The starting design is a 74-residue helical minibinder, and its target is an SMc04008-like domain-containing protein.

Target sequence: MDDQTRIELEAAAFRTLRAHLMEKRTDVQNIDLMNLAGFCRNCLSRWYQEAANERGIDMSKDEAREIYYGMPYDDWKAQNQTAASAEQQRDFKKSFAENVGDKG

Starting binder: SERERYRRAREYVREVRADEGRSVEELRAAAKRVMELRGVPPSPFASAEFDRMSEDDLRDYFEQAERYLAALLQ

Folding the sequences together gives this model.
Amino acid sequence: MDDQTRIELEAAAFRTLRAHLMEKRTDVQNIDLMNLAGFCRNCLSRWYQEAANERGIDMSKDEAREIYYGMPYDDWKAQNQTAASAEQQRDFKKSFAENVGDKG
Amino acid sequence: SERERYRRAREYVREVRADEGRSVEELRAAAKRVMELRGVPPSPFASAEFDRMSEDDLRDYFEQAERYLAALLQ
Repeated sequence: MDDQTRIELEAAAFRTLRAHLMEKRTDVQNIDLMNLAGFCRNCLSRWYQEAANERGIDMSKDEAREIYYGMPYDDWKAQNQTAASAEQQRDFKKSFAENVGDKG
Repeated sequence: SERERYRRAREYVREVRADEGRSVEELRAAAKRVMELRGVPPSPFASAEFDRMSEDDLRDYFEQAERYLAALLQ
């Protein structure tokens, strides 16, 4: 396998990982990713920025986040924070409350 | 209990966020402390990633952490 094909395969795998975290599993919070894996979405966008800067591409943090997230970061956060919070709240209550009822 | 750990972590995150005078080094230590309060000591990899975060990154991290923990705890 030549170097160009290897690079394209690695890029394809990374795009799949990105789509998984940013589109399919938006419910997974960065603090939980940090506990589990030692990195989070913002780490991945920073790694992208660092790779760009190492290659002489002058890329800001906000540019890298927008590329990685597919939209301005604050927009992604507003859309996914609300949805993730509601869904995670339902899942947390299911695993936590069971049949006790939430009487306080 | 797990709920108590999350409650203590939320209280700590609120304290950190209210303290606008913390240095980036203090914010990095606080992020590691949040992991400990949730019952999971930071791995060397997590610690290294926190140590590479800017102040803006860390304050954003704490903002998201507080919203998440508040939603879970109500």

Every structure and every effect on binding described here comes from computation, not from an experiment.

The binder sits on a mostly helical surface, chiefly through its helices 3 and 4. On helix 3, E49 reaches the target's C43, R46 and W47. On helix 4, the acidic D57, D60 and E63 face target lysines, while Y61, A65, Y68 and L69 gather around the target's I31. Each design below is compared with the parent sequence, meaning the best one found up to that point, and all changes are to the binder.

## Design 1: R67->Q

The binder is altered by R67->Q, and its predicted grip on the target stays about as it was. On helix 4, R67 rests against the target's Q81, which the shorter glutamine only grazes. That contact seems to be worth little here, and the parent sequence keeps its arginine.

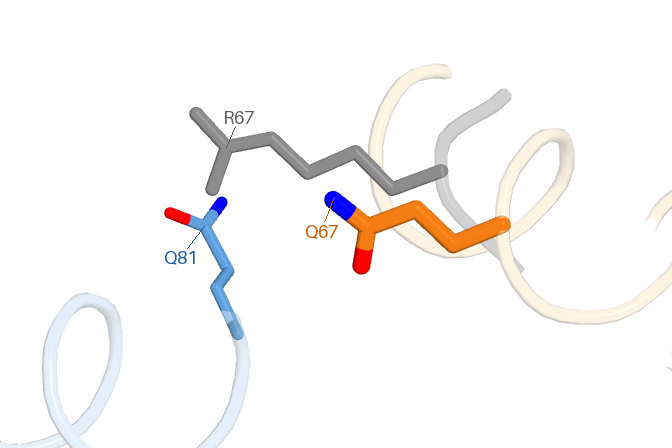
R67->Q beside the target's Q81, with the old side chain in gray, the new one in orange and the target in blue. Only one of the repeated predictions is pictured each time, with dashes for its possible hydrogen bonds; the description keeps to bonds found in a majority of the models.

## Design 2: L72->N

L72->N yields what is predicted to be a looser binder. L72, near the end of helix 4, lies against the target's F92. A polar amide is probably a poorer partner than leucine for that aromatic ring, though the variant cannot be placed reliably enough to check. The change is dropped.

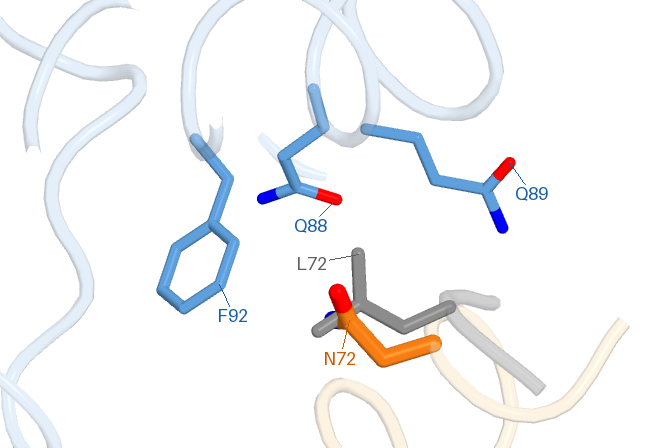
L72->N with the target's Q88, Q89 and F92.

## Design 3: D60->E/Y68->L

With D60->E/Y68->L included, the binder is expected to fall far short of the parent sequence. Its D60 hydrogen-bonds to the target's Y73 and forms a salt bridge with K77. Its Y68 lies across the target's Q29, I31 and D32, hydrogen-bonding to the last.

The variant has no trustworthy placement, so the cause must be inferred. Glutamate moves the charge outward, and leucine has neither ring nor hydroxyl. Either could do the damage, and neither is kept.

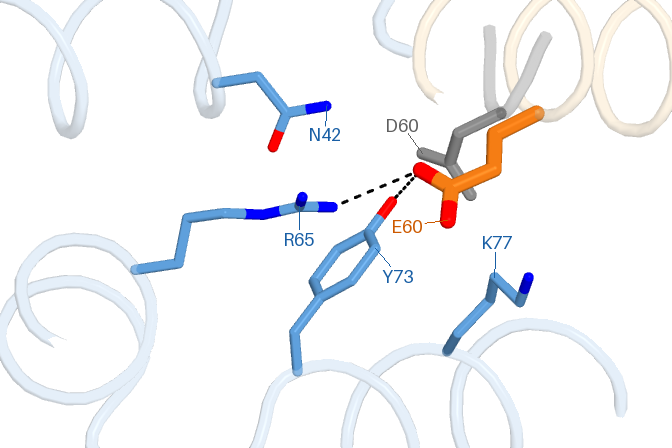
D60->E among the target's N42, R65, Y73 and K77.

## Design 4: R52->P/Q74->E

The modelled outcome of R52->P/Q74->E is a large loss of binding. On helix 3, R52 pairs with the target's E50, despite lying close to the target's like-charged R46. The binder's last residue, Q74, only brushes the target's K93.

Proline removes the salt bridge and lacks the backbone NH a helix relies on, making it the likelier culprit. However, the changes are not tested separately and the new contacts are unresolved. Both are discarded.

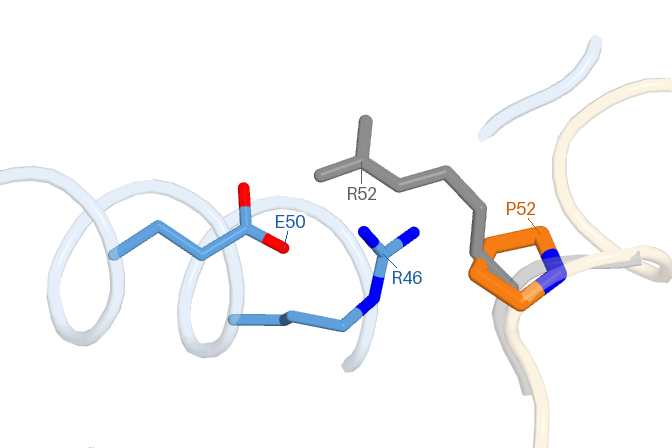
R52->P next to the target's R46 and E50.

## Design 5: A46->I/Y68->F

With A46->I/Y68->F, affinity is predicted to drop sharply. The small A46 of helix 3 sits against G38 in a target loop, where a branched isoleucine may not fit. Phenylalanine keeps the ring of the binder's Y68 but cannot make its hydrogen bond to the target's D32. No dependable pose emerges to distinguish these explanations, and the parent sequence stands.

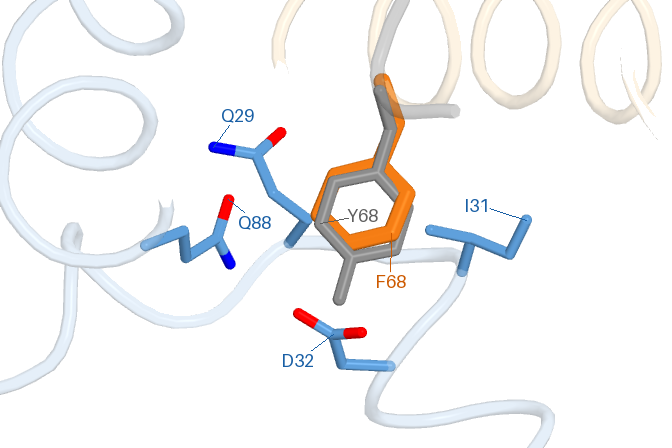
Y68->F with the target's Q29, I31, D32 and Q88.

## Design 6: A46->S/F50->V

The computed consequence of A46->S/F50->V is much weaker binding. In the parent sequence, A46 meets the target's G38 and F50 leans on the target's M34. Serine adds polarity at a close contact, while valine has less reach than phenylalanine and suits a helix less well. Poorer nonpolar packing along helix 3 is plausible, but how this variant sits is uncertain. Neither change is retained.

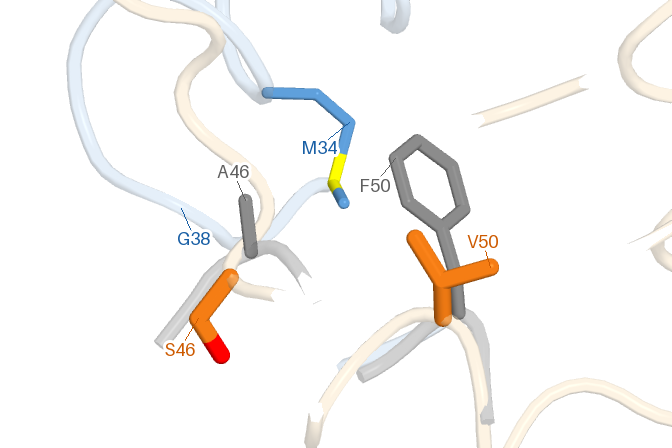
A46->S/F50->V laid onto the parent sequence's pose, with the target's M34 and G38.

## Design 7: E49->K/L72->F

The binder is altered by E49->K/L72->F, which greatly loosens its predicted grip. Its E49 lies against the target's C43 and W47, hydrogen-bonds to W47 and forms a salt bridge with R46. Lysine would bring a positive charge up to that arginine, a likely source of trouble. The bulkier F72 might also fit poorly by the target's F92, and with no reliable model of the complex the blame cannot be divided. Both changes are left behind.

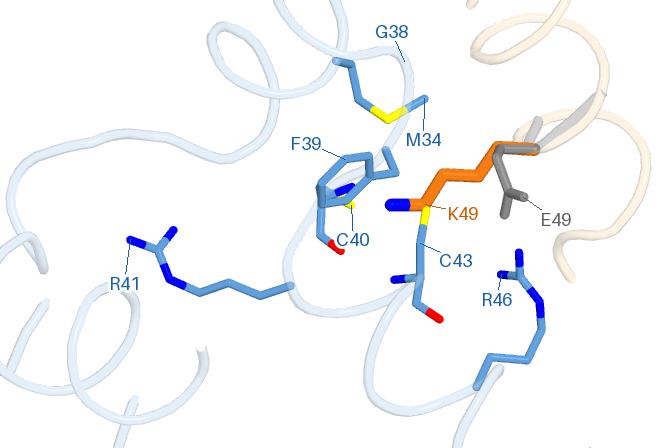
E49->K laid onto the parent sequence's pose, with target residues including M34, G38, C43 and R46.

## Design 8: F45->A/Q64->E

F45->A/Q64->E yields a binder predicted to hold the target more tightly. Binder position 45 only skims the target's G38, whichever side chain it carries. On helix 4, Q64 rests against the target's K77, whereas E64 hydrogen-bonds to the target's N30 and Y73.

Nearby, the binder's D60 trades its hydrogen bond to Y73 and its salt bridge to K77 for a salt bridge with the target's R65, and the binder's S54 loses its hydrogen bond to the target's K61. A carboxylate is a strong hydrogen-bond acceptor and plausibly suits this basic neighborhood, though the alanine may contribute too. Both changes enter the parent sequence.

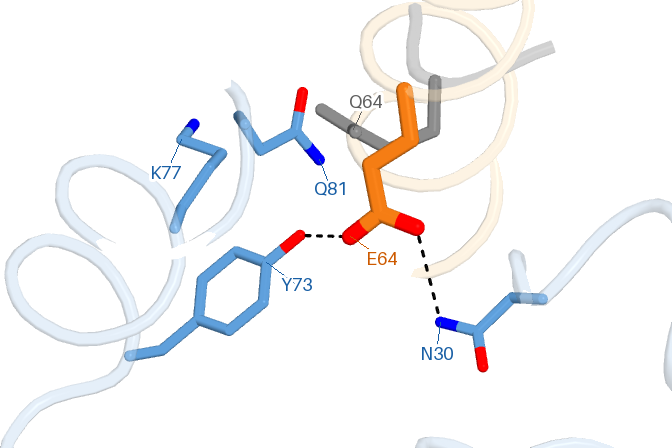
Q64->E among the target's N30, Y73, K77 and Q81.

## Design 9: R3->I/R38->Q

With R3->I/R38->Q included, the binder is expected to outbind the parent sequence by a wide margin. On helix 1, R3 touches the target's F96, while I3 finds no consistent partner in this model. On helix 2, R38 lies against the target's I31 and pairs with D32, whereas Q38 hydrogen-bonds to the target's N35.

The binder's E64 now nestles against the target's N30 and I31 and adds a hydrogen bond to N42, although the binder's Y6 and Y61 leave the target's F92 and M34, respectively. Removing the long arginines may let helix 4 seat better, even at the price of a salt bridge. Neither change can be credited alone, and both are carried forward.

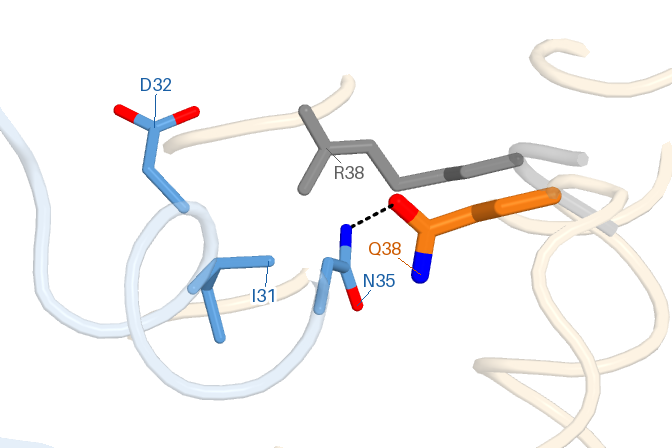
R38->Q with the target's I31, D32 and N35.

## Design 10: R67->H

The modelled outcome of R67->H is an improvement in binding. In the current parent sequence, R67 touches and hydrogen-bonds to the target's Q81, but also lies near the target's positive K77. Histidine, shorter and mostly neutral, stays against Q81 without the hydrogen bond. Farther along, the binder's A71 and Q74 gain contact with the target's S85 and Q89.

Relief of repulsion may help, yet glutamine also removes the charge in design 1, to no benefit. The ring's packing or the intervening changes therefore probably matter as well. H67 joins the parent sequence.

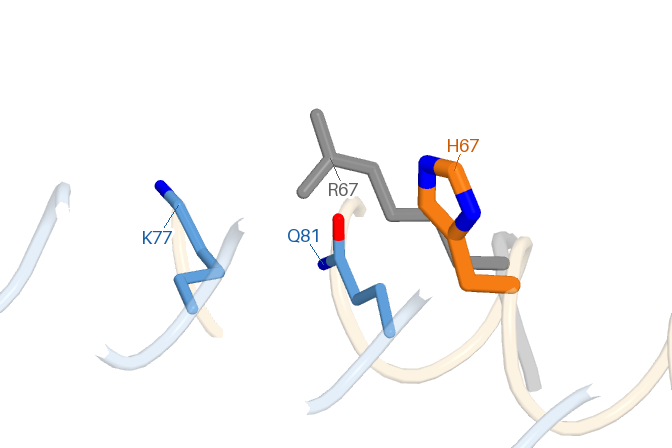
R67->H beside the target's K77 and Q81.

## Design 11: D57->E

With D57->E, predicted affinity falls steeply. Early in helix 4, D57 forms salt bridges with the target's K61 and R65. The longer glutamate pairs with the target's R46 instead and merely leans on K61. The binder's E64 also loses its packing against the target's N30 and its hydrogen bond to N42.

New nonpolar contacts with the target's M34 and F92 do not make up the difference. Since the charge is unchanged, its exact placement appears to be what counts. D57 stays.

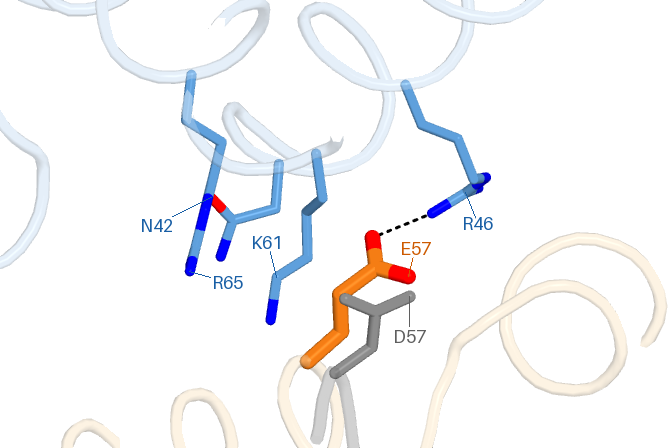
D57->E among the target's N42, R46, K61 and R65.

## Design 12: E49->V

The computed consequence of E49->V is greatly weakened binding. Valine still touches the target's C43 and picks up M34, but gives up the salt bridge to R46 and the hydrogen bond to W47. The binder's D56 and D57 also lose their respective salt bridges to the target's K61 and R65.

This single change suggests that E49 is a polar anchor for which nonpolar contact is no substitute, in line with design 7. The glutamate is kept.

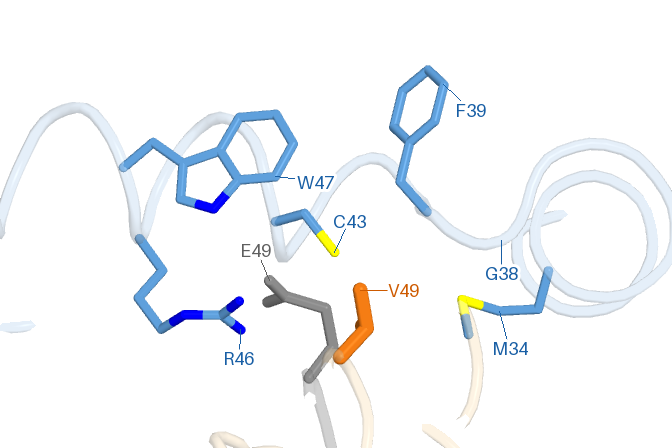
E49->V with target residues including M34, C43, R46 and W47.

## Design 13: L72->M

The binder is altered by L72->M, leaving its predicted grip essentially unchanged. By now L72 only grazes the target's F92, and methionine makes similarly faint contact with the target's Q89. The binder's A71 and Q74 slip off the target's Q88 and Q89 at little apparent cost. This edge position seems to tolerate another flexible nonpolar side chain, but the parent sequence retains leucine.

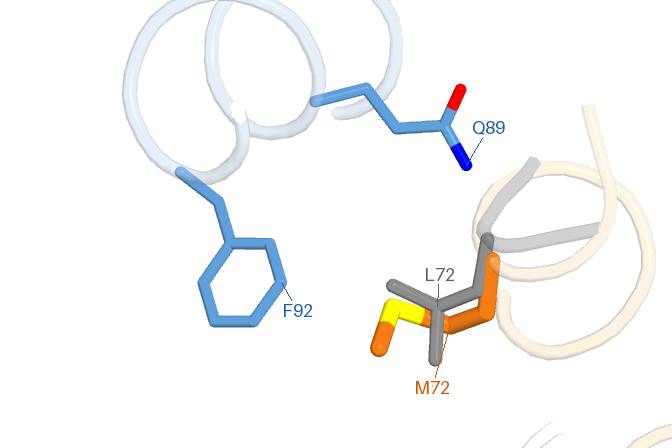
L72->M near the target's Q89 and F92.

## Design 14: D56->Y/D60->M

D56->Y/D60->M yields a far looser binder in the prediction. D56 pairs with the target's K61, and D60 with the target's R65 and, in this parent sequence, K77 again. The replacements still reach the target, tyrosine lying on R65 and methionine on Y73 and K77, but neither can form a salt bridge. The binder's D57 loses its bridge to K61 too.

This basic patch apparently needs opposite charge more than bulk, although the cost of each change is unknown. Both aspartates remain.

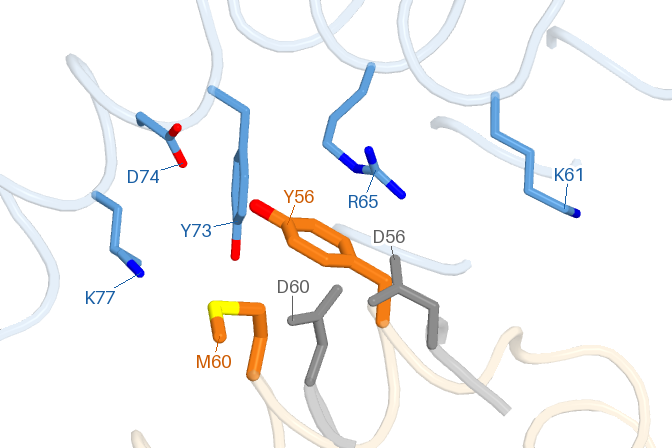
D56->Y/D60->M with the target's K61, R65, Y73, D74 and K77.

## Design 15: E63->K

With E63->K included, the binder is expected to trail the parent sequence badly. Midway along helix 4, E63 lies against the target's K77 and forms a salt bridge with it. Lysine abandons that partner and scarcely reaches the target's Q81.

Salt bridges from the binder's D56 and D60 to the target's K61 and R65 also disappear, while some hydrogen bonds of the starting design return. Reversing one charge seems to unsettle the whole acidic face, and the change is rejected.

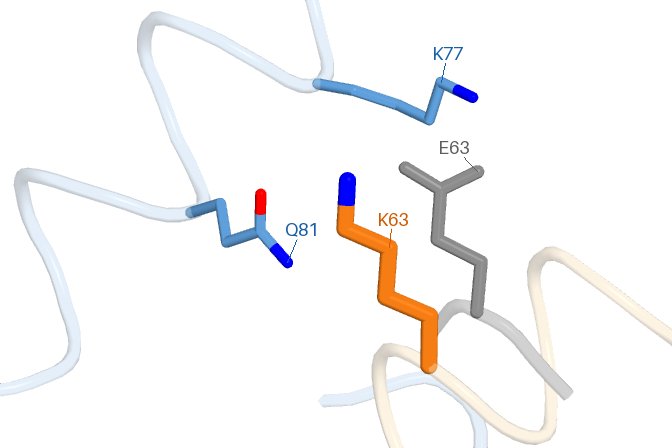
E63->K beside the target's K77 and Q81.

## Design 16: E63->Q/H67->V

The modelled outcome of E63->Q/H67->V is a large loss of binding. Q63 hydrogen-bonds to the target's K77 and Q81 in place of the salt bridge, and V67 touches Q81 as histidine does. The binder's E64 and A65 lose their packing against the target's N30 and I31, though other contacts form.

The missing negative charge would fit design 15, but valine's weak preference for helices could also contribute. Neither change is adopted.

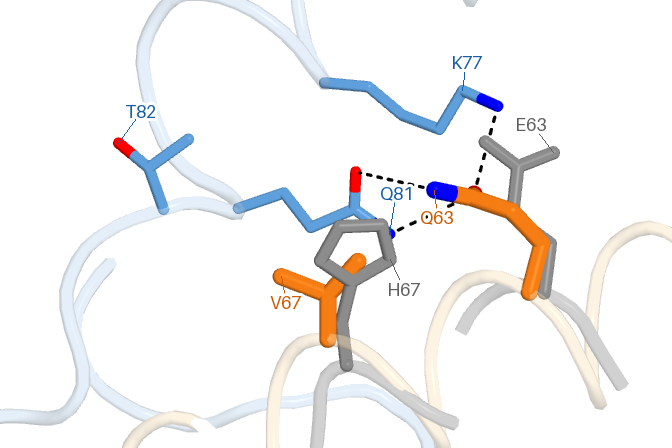
E63->Q/H67->V with the target's K77, Q81 and T82.

## The best design and what the target wants

The best sequence is design 10, which carries R3->I/R38->Q/F45->A/Q64->E/R67->H and is predicted to bind far better than the starting design.

Final binder: SEIERYRRAREYVREVRADEGRSVEELRAAAKRVMELQGVPPSPAASAEFDRMSEDDLRDYFEEAEHYLAALLQ

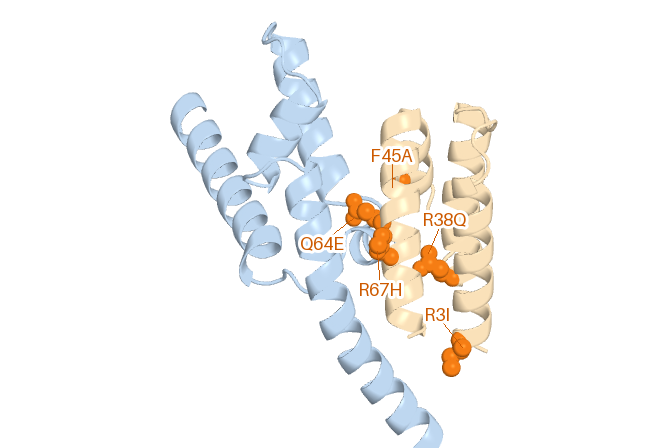
The whole final complex, with the target in pale blue, the binder in pale orange and side chains that differ from the start as orange spheres.

The final interface is modelled with confidence, and in this model the binder's I3 does settle against the target's F92 and F96.

Above all, the predictions favor well-placed acidic side chains on the binder. They prefer glutamate at 49 for the target's R46 and W47, the shorter aspartate at 57 for its K61 and R65, and glutamate at 63 for its K77. Paired changes also support the binder's D56 and D60 along that basic patch, and E64 among the target's N30, N42 and Y73.

Around these acids, the predictions favor histidine at 67 and, as a pair, isoleucine at 3 and glutamine at 38 over the original arginines. A small A46, an aromatic F50 and a tyrosine at 68 look worth keeping, though each is tested only alongside another change. Position 72 accepts leucine or methionine. The predictions disfavor neutralizing or reversing the interface acids, lengthening D57, putting asparagine at 72 and, probably, placing a proline in helix 3.